# Mutating a minibinder against an RNA 2',3'-cyclic phosphodiesterase

The target is RNA 2',3'-cyclic phosphodiesterase from Psychrosphaera.

Target sequence: MQKNHSRYFIGLDLSSTDKLAIAHWRDKQIFAATDKPVPVENFHITLSFLGQVTQNKLEQLETLLDAISTQRVNTITNELGVFSKPKILYLGVELTPSLQQLAKQCLGVNGKLALPSPHEIYRPHITLNRKHAEAVPIMFEPPKLELNFTEFHLFESVSSSKQGKPPHYPKRMSFRLE

Starting binder: MTQDEEYEIKIEKLIAEMEEKYGKDKKFRYLLRKVEKIRPKFTTKEYLQSLEKLLEFIKKRHQ

Predicted complex (target, then binder):
Amino acid sequence: MQKNHSRYFIGLDLSSTDKLAIAHWRDKQIFAATDKPVPVENFHITLSFLGQVTQNKLEQLETLLDAISTQRVNTITNELGVFSKPKILYLGVELTPSLQQLAKQCLGVNGKLALPSPHEIYRPHITLNRKHAEAVPIMFEPPKLELNFTEFHLFESVSSSKQGKPPHYPKRMSFRLE
Amino acid sequence: MTQDEEYEIKIEKLIAEMEEKYGKDKKFRYLLRKVEKIRPKFTTKEYLQSLEKLLEFIKKRHQ
């Protein structure tokens, strides 16, 4: 059986209203020409990155995700930040108890599937720009948004066939939160 | 005087200061051009805030 080369992550999708609020704020900022803004439809919060997942592990993955039973997730956006090494501009979110509980269960899925797990502390965030150049001022404080989630999703990262175009993230599976 | 008129006076003074001190600085010209391109999306207060932030940033580069 051939390996599935598609890359997957578990995540939370923002409402259209919240995505537009972030986009409207971002439209008032200055960025270097080399900055690559994340498409508004791609805004999300990653819970756990899975990477490449073989076909037989995909069947097991669905069973594991369906068994996750946690409360609805509530959080709030907080600081604007930069991951300097990957050159990512992001909007952080609070690690509330409900978010922490879901993220912990999602990370447990990595272990059960023998997939790589990060060693770093989980830092929930919304990626805004890639290839971010830090030598440009941030003009305005980001919006303080209350985020509420009733579902989490398995996303596939599908590369664009056109060079330089951002990927898209179809939802392959969706699971309700209590 | 209205609040917007007060902001407009501050804007005029701030632009004059920045042009006098940094008008030939290539980074300043680039950033001001970017601010002006976004200008239609700003209220008068937001425009003033963006210029204040620009001045703060360019001053730091020259220290």

All structures and mutation effects here are inferred from computer predictions, not measured.

## Step 1: K41→D + K53→I

Binder K41 forms a salt bridge with target D27, and K53 rests against target M139. Should K41→D + K53→I be considered a gain-of-binding variant?

No, it is predicted to lose binding, so the starting design remains the current lead. No reliable pose emerges. An aspartate may repel D27, though the isoleucine could also contribute.

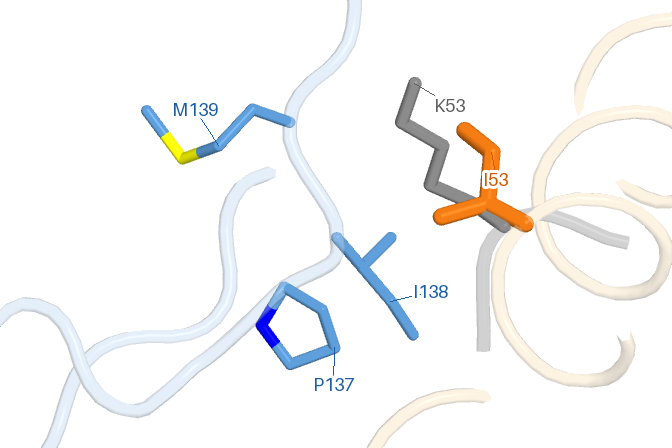
K53→I near target P137, I138 and M139, with the old side chain gray, the new one orange and target residues blue. These views use one predicted model apiece and draw its polar contacts as dashes; the description keeps to bonds found in a majority of the models.

## Step 2: K34→R + F57→N

Binder K34 touches target I30, while F57 covers target A135, V136 and P137. If we introduce K34→R + F57→N, does binding go down?

Yes, predicted binding drops, and the pair is discarded. The binder's placement becomes uncertain. Both sites face nonpolar groups, but the separate effects of the mutations are unknown.

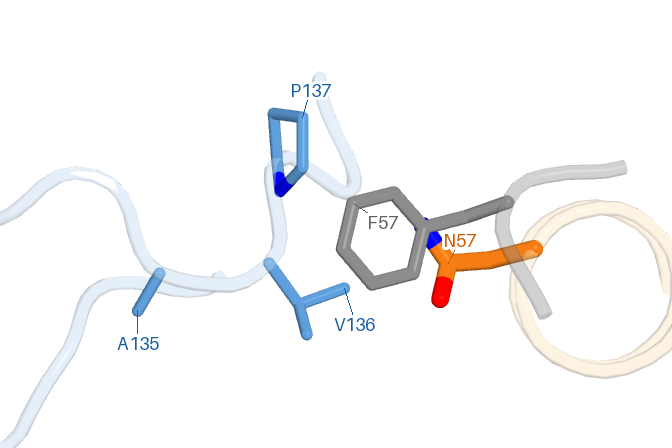
F57→N beside target A135, V136 and P137.

## Step 3: K27→Y + E46→D

Binder K27 hydrogen-bonds to the backbone of target A135. Binder E46 pairs with target K28 and touches F140. Would K27→Y + E46→D tighten or loosen the grip?

Tighten it, the prediction says, making this the current lead. Y27 keeps the hydrogen bond and also packs against A135, while D46 keeps the salt bridge and the F140 contact. Binder L31 gains target V136, I38 gains target I30, and K34 bonds to the backbone of target F31, although K41 loses its salt bridge. Extra packing may explain the gain, but neither mutation is tested alone.

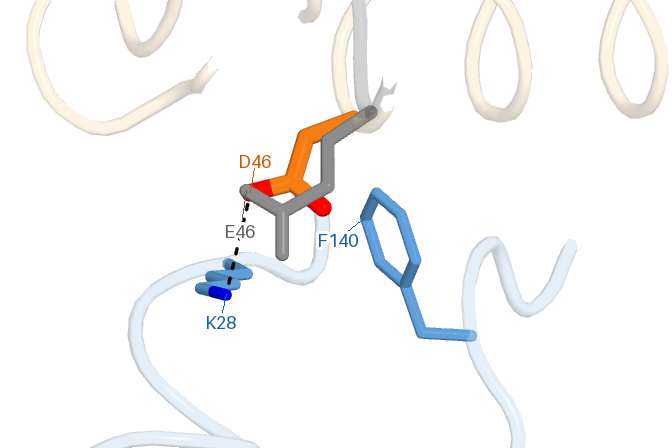
E46→D beside target K28 and F140.

## Step 4: D46→K + F57→S

Binder D46 pairs with target K28 and touches F140, and F57 covers target A135 to P137. How does D46→K + F57→S affect recognition of the target?

Predicted recognition suffers badly, and the lead stays. There is no dependable pose. Lysine puts a positive charge opposite K28, probably turning attraction into repulsion, while serine gives up nonpolar surface.

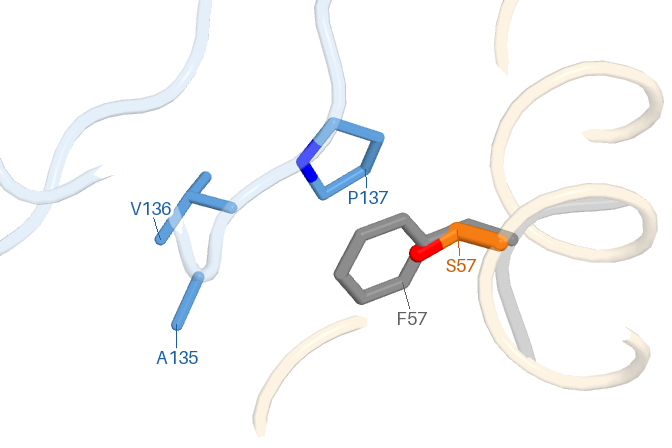
F57→S laid onto the earlier design's pose, near target A135, V136 and P137.

## Step 5: K34→V + F42→L

Binder K34 touches target I30 and F31 and bonds to the F31 backbone. F42, in a binder loop, lies against target K28 and F140. Does K34→V + F42→L damage the interface?

Yes, modelled binding suffers, and neither mutation is kept. V34 reaches only I30, and L42 only K28. Shortening both side chains at once may leave too little packing.

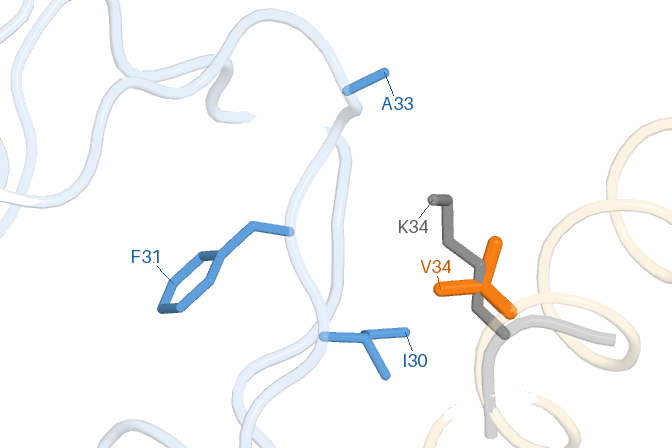
K34→V near target I30, F31 and A33.

## Step 6: F42→I + F57→E

Binder F42 meets target K28 and F140, and F57 spans target A135 to P137. Does F42→I + F57→E count as a gain-of-binding variant?

No, predicted binding is about neutral, so the lead is unchanged. I42 retains only K28, and E57 only P137. Binder I38 loses target K28, and Q49 loses a hydrogen bond to the target M139 backbone. A new contact from binder Y30 to target V136 may compensate. Apparently neither aromatic ring is essential.

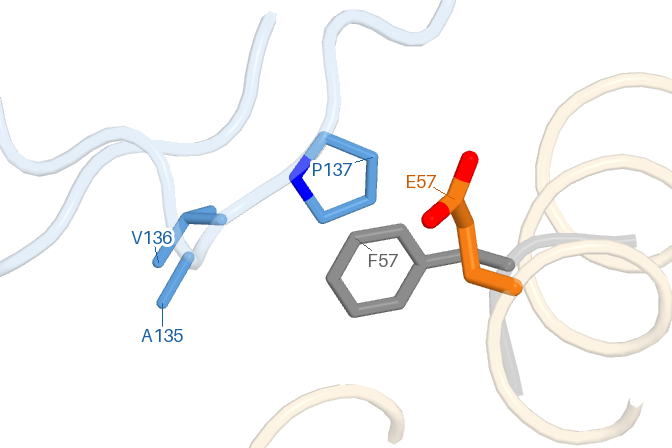
F57→E beside target A135, V136 and P137.

## Step 7: F42→M + D46→N

Binder F42 and D46 both contact target K28 and F140, with D46 supplying the salt bridge. If we make F42→M + D46→N, does binding fall?

Yes, it falls steeply in the prediction, and the pair is dropped. The complex has no trustworthy pose. Asparagine resembles aspartate in size but lacks its charge, so this result and step 4 both suggest that position 46 needs an acid.

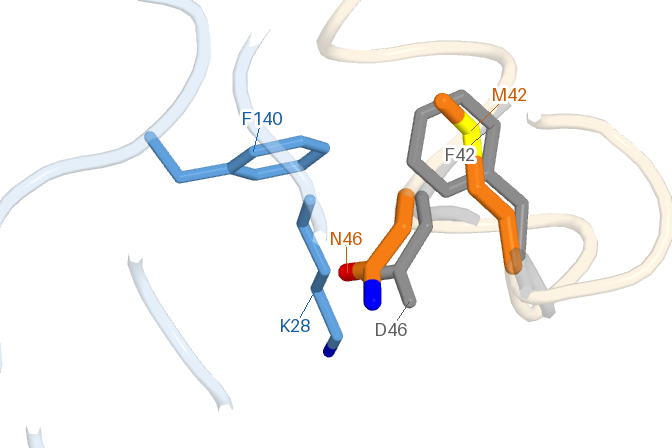
F42→M + D46→N laid onto the earlier design's pose, near target K28 and F140.

## Step 8: V35→L + S50→G

Binder V35, in helix 2, touches target I30, and S50, in helix 3, touches target M139. Would V35→L + S50→G strengthen or weaken the hold?

Weaken it greatly, according to the prediction, so the lead stands. No convincing pose is found. Leucine may crowd I30, and glycine may destabilize helix 3.

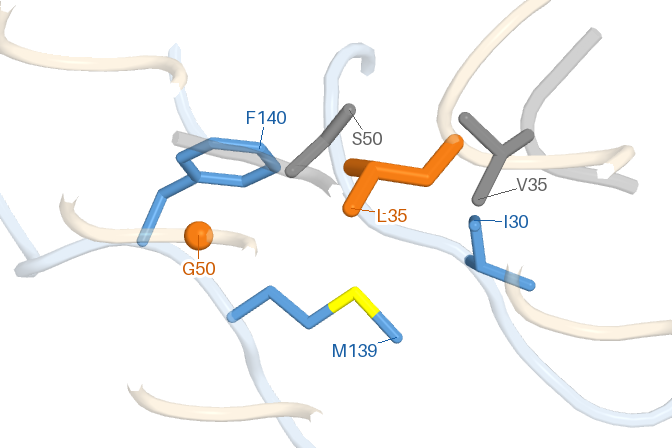
V35→L + S50→G near target I30, M139 and F140.

## Step 9: I38→V + F57→L

Binder I38 sits against target K28 and I30, and F57 against target A135 to P137. What does I38→V + F57→L do to recognition?

Computed recognition is far poorer, and the variant is set aside. Its pose is uncertain. Both replacements remain hydrophobic, so such a large loss is hard to explain.

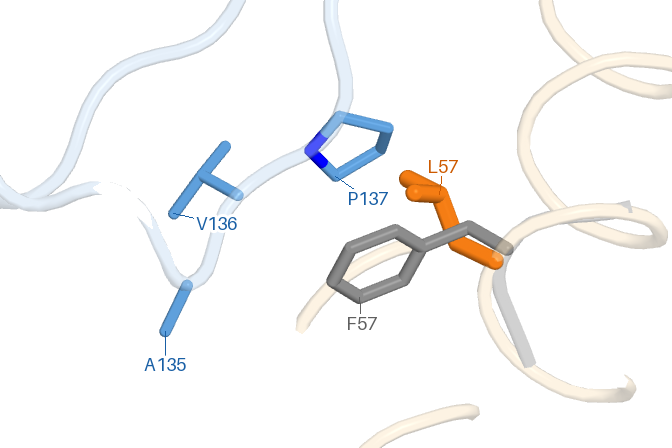
F57→L laid onto the earlier design's pose, near target A135, V136 and P137.

## Step 10: I38→V + F57→M

Again, binder I38 contacts target K28 and I30, and F57 contacts target A135 to P137. Does I38→V + F57→M harm the interface?

Yes, predicted binding suffers heavily, with no reliable pose, and the lead stays. Steps 9 and 10 share V38, but both also replace F57, so the valine cannot be singled out.

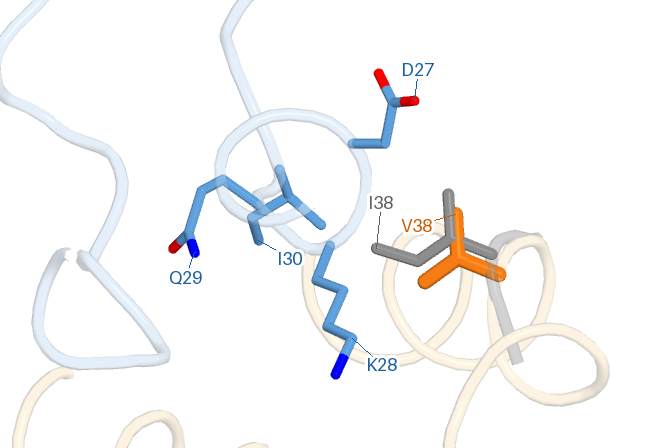
I38→V laid onto the earlier design's pose, near target D27, K28, Q29 and I30.

## Step 11: L31→A + V35→I

Binder L31 packs against target V136 and P137, and V35 against target I30. Should we call L31→A + V35→I a gain-of-binding variant?

No, it is expected to lose much of its binding and is not kept. The binder cannot be placed with confidence. Alanine may leave a gap, and, as in step 8, a larger residue at 35 may fit poorly.

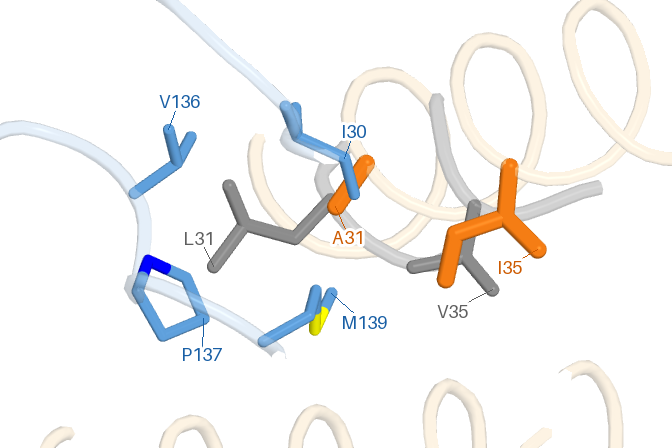
L31→A + V35→I near target I30, V136, P137 and M139.

## Step 12: L31→Y + I38→L

Binder L31 touches target V136 and P137, while I38 touches target K28 and I30. With L31→Y + I38→L, does binding go down?

Yes, predicted binding declines, so the lead is retained. Y31 keeps both contacts, adds I30 and hydrogen-bonds to the target A135 backbone. However, L38 loses K28, and binder Y27 and K34 lose their bonds to the target backbone. The bulky tyrosine may gain contacts at its neighbors' expense.

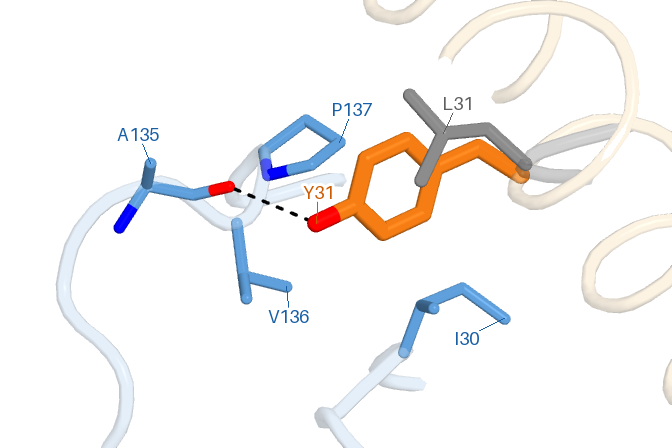
L31→Y among target I30, A135, V136 and P137.

## Step 13: K34→L + D46→E

Binder K34 contacts target I30 and F31, including the F31 backbone. D46 pairs with target K28 and touches F140. Would K34→L + D46→E tighten or loosen the grip?

Tighten it, in the prediction, and this becomes the current lead. L34 gives up F31 but keeps I30. The restored E46 holds the salt bridge and packs against both K28 and F140. Binder K41 now touches target D27, while Q49 loses its bond to target M139. Leucine may suit the nonpolar I30 better than lysine or arginine, with more reach than valine, though glutamate could share the credit.

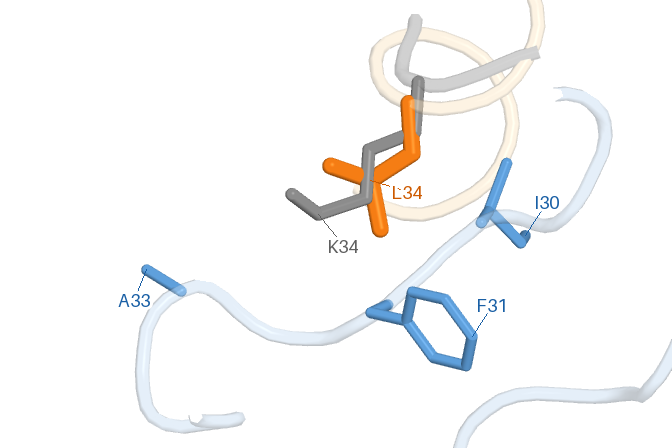
K34→L near target I30, F31 and A33.

## Step 14: L34→A + F57→M

Binder L34 leans on target I30, and F57 on target A135 to P137. How does L34→A + F57→M change recognition?

Predicted recognition suffers severely, and the lead stays. No dependable pose remains. Alanine is probably too short to cover I30, although M57 also accompanies the loss in step 10.

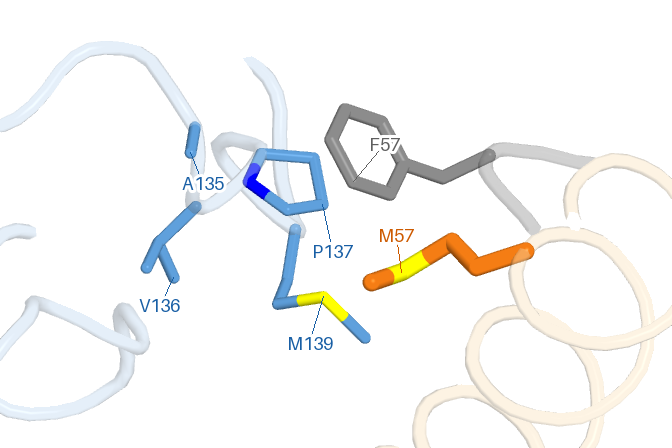
F57→M near target A135, V136, P137 and M139.

## Step 15: I38→V + F42→G

Binder I38 now touches target K28, Q29 and I30, and F42 touches target K28 and F140. Does I38→V + F42→G damage the interface?

No, modelled binding roughly holds, and the lead is unchanged. V38 keeps K28 and I30, while G42 only grazes K28. Position 42 seems forgiving. V38 is also tolerated here, so the losses in steps 9 and 10 may depend on position 57 or on the earlier lead's sequence.

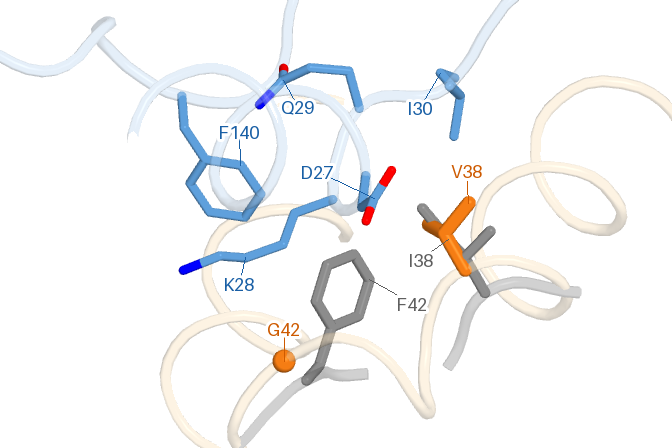
I38→V + F42→G near target D27, K28, Q29, I30 and F140.

## Step 16: F42→L + F57→V

Binder F42 lies against target K28 and F140, and F57 spans target A135 to P137. Is F42→L + F57→V a gain-of-binding variant?

Yes, it is predicted to gain binding and becomes the current lead. L42 keeps both contacts, unlike in step 5, while V57 touches only P137. Binder Y30 gains target V136, as in step 6. Binder Y27 stops packing on target A135, I38 loses target Q29, and S50 loses target M139. These contacts do not readily explain the gain.

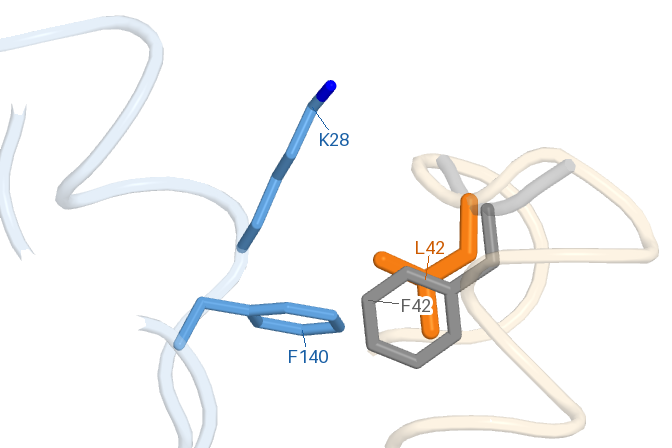
F42→L beside target K28 and F140.

## What the target wants from a binder

The best design is that of step 16, carrying K27→Y + K34→L + F42→L + F57→V. It has a confidently modelled interface and far better predicted binding than the start.

Final binder: MTQDEEYEIKIEKLIAEMEEKYGKDKYFRYLLRLVEKIRPKLTTKEYLQSLEKLLEVIKKRHQ

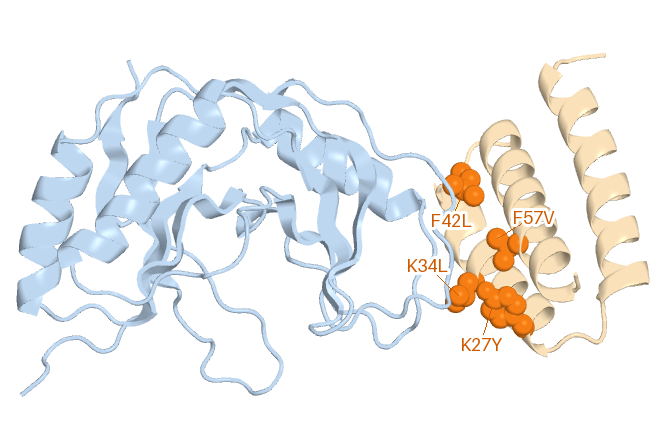
The final complex, with the target pale blue, the binder pale orange and side chains that differ from the start as orange spheres.

Because every step pairs two mutations, advice on single positions is tentative. The predictions favor nonpolar packing from binder helix 2: L34, V35 and I38 against target I30, and Y30 and L31 against the target V136–P137 stretch. Binder Y27 adds a hydrogen bond to the target A135 backbone.

On helix 3, they favor an acid at 46, either glutamate or aspartate, opposite target K28. Binder Q49 and S50 meet target F140, and K53 meets target M139. Positions 42 and 57 need no aromatic ring. Leucine and valine serve best together, though most replacements at 57 accompany losses.

The predictions argue against lysine or asparagine at 46, alanine at 31 or 34, larger residues at 31 or 35, glycine at 50, and an acid at 41 facing target D27.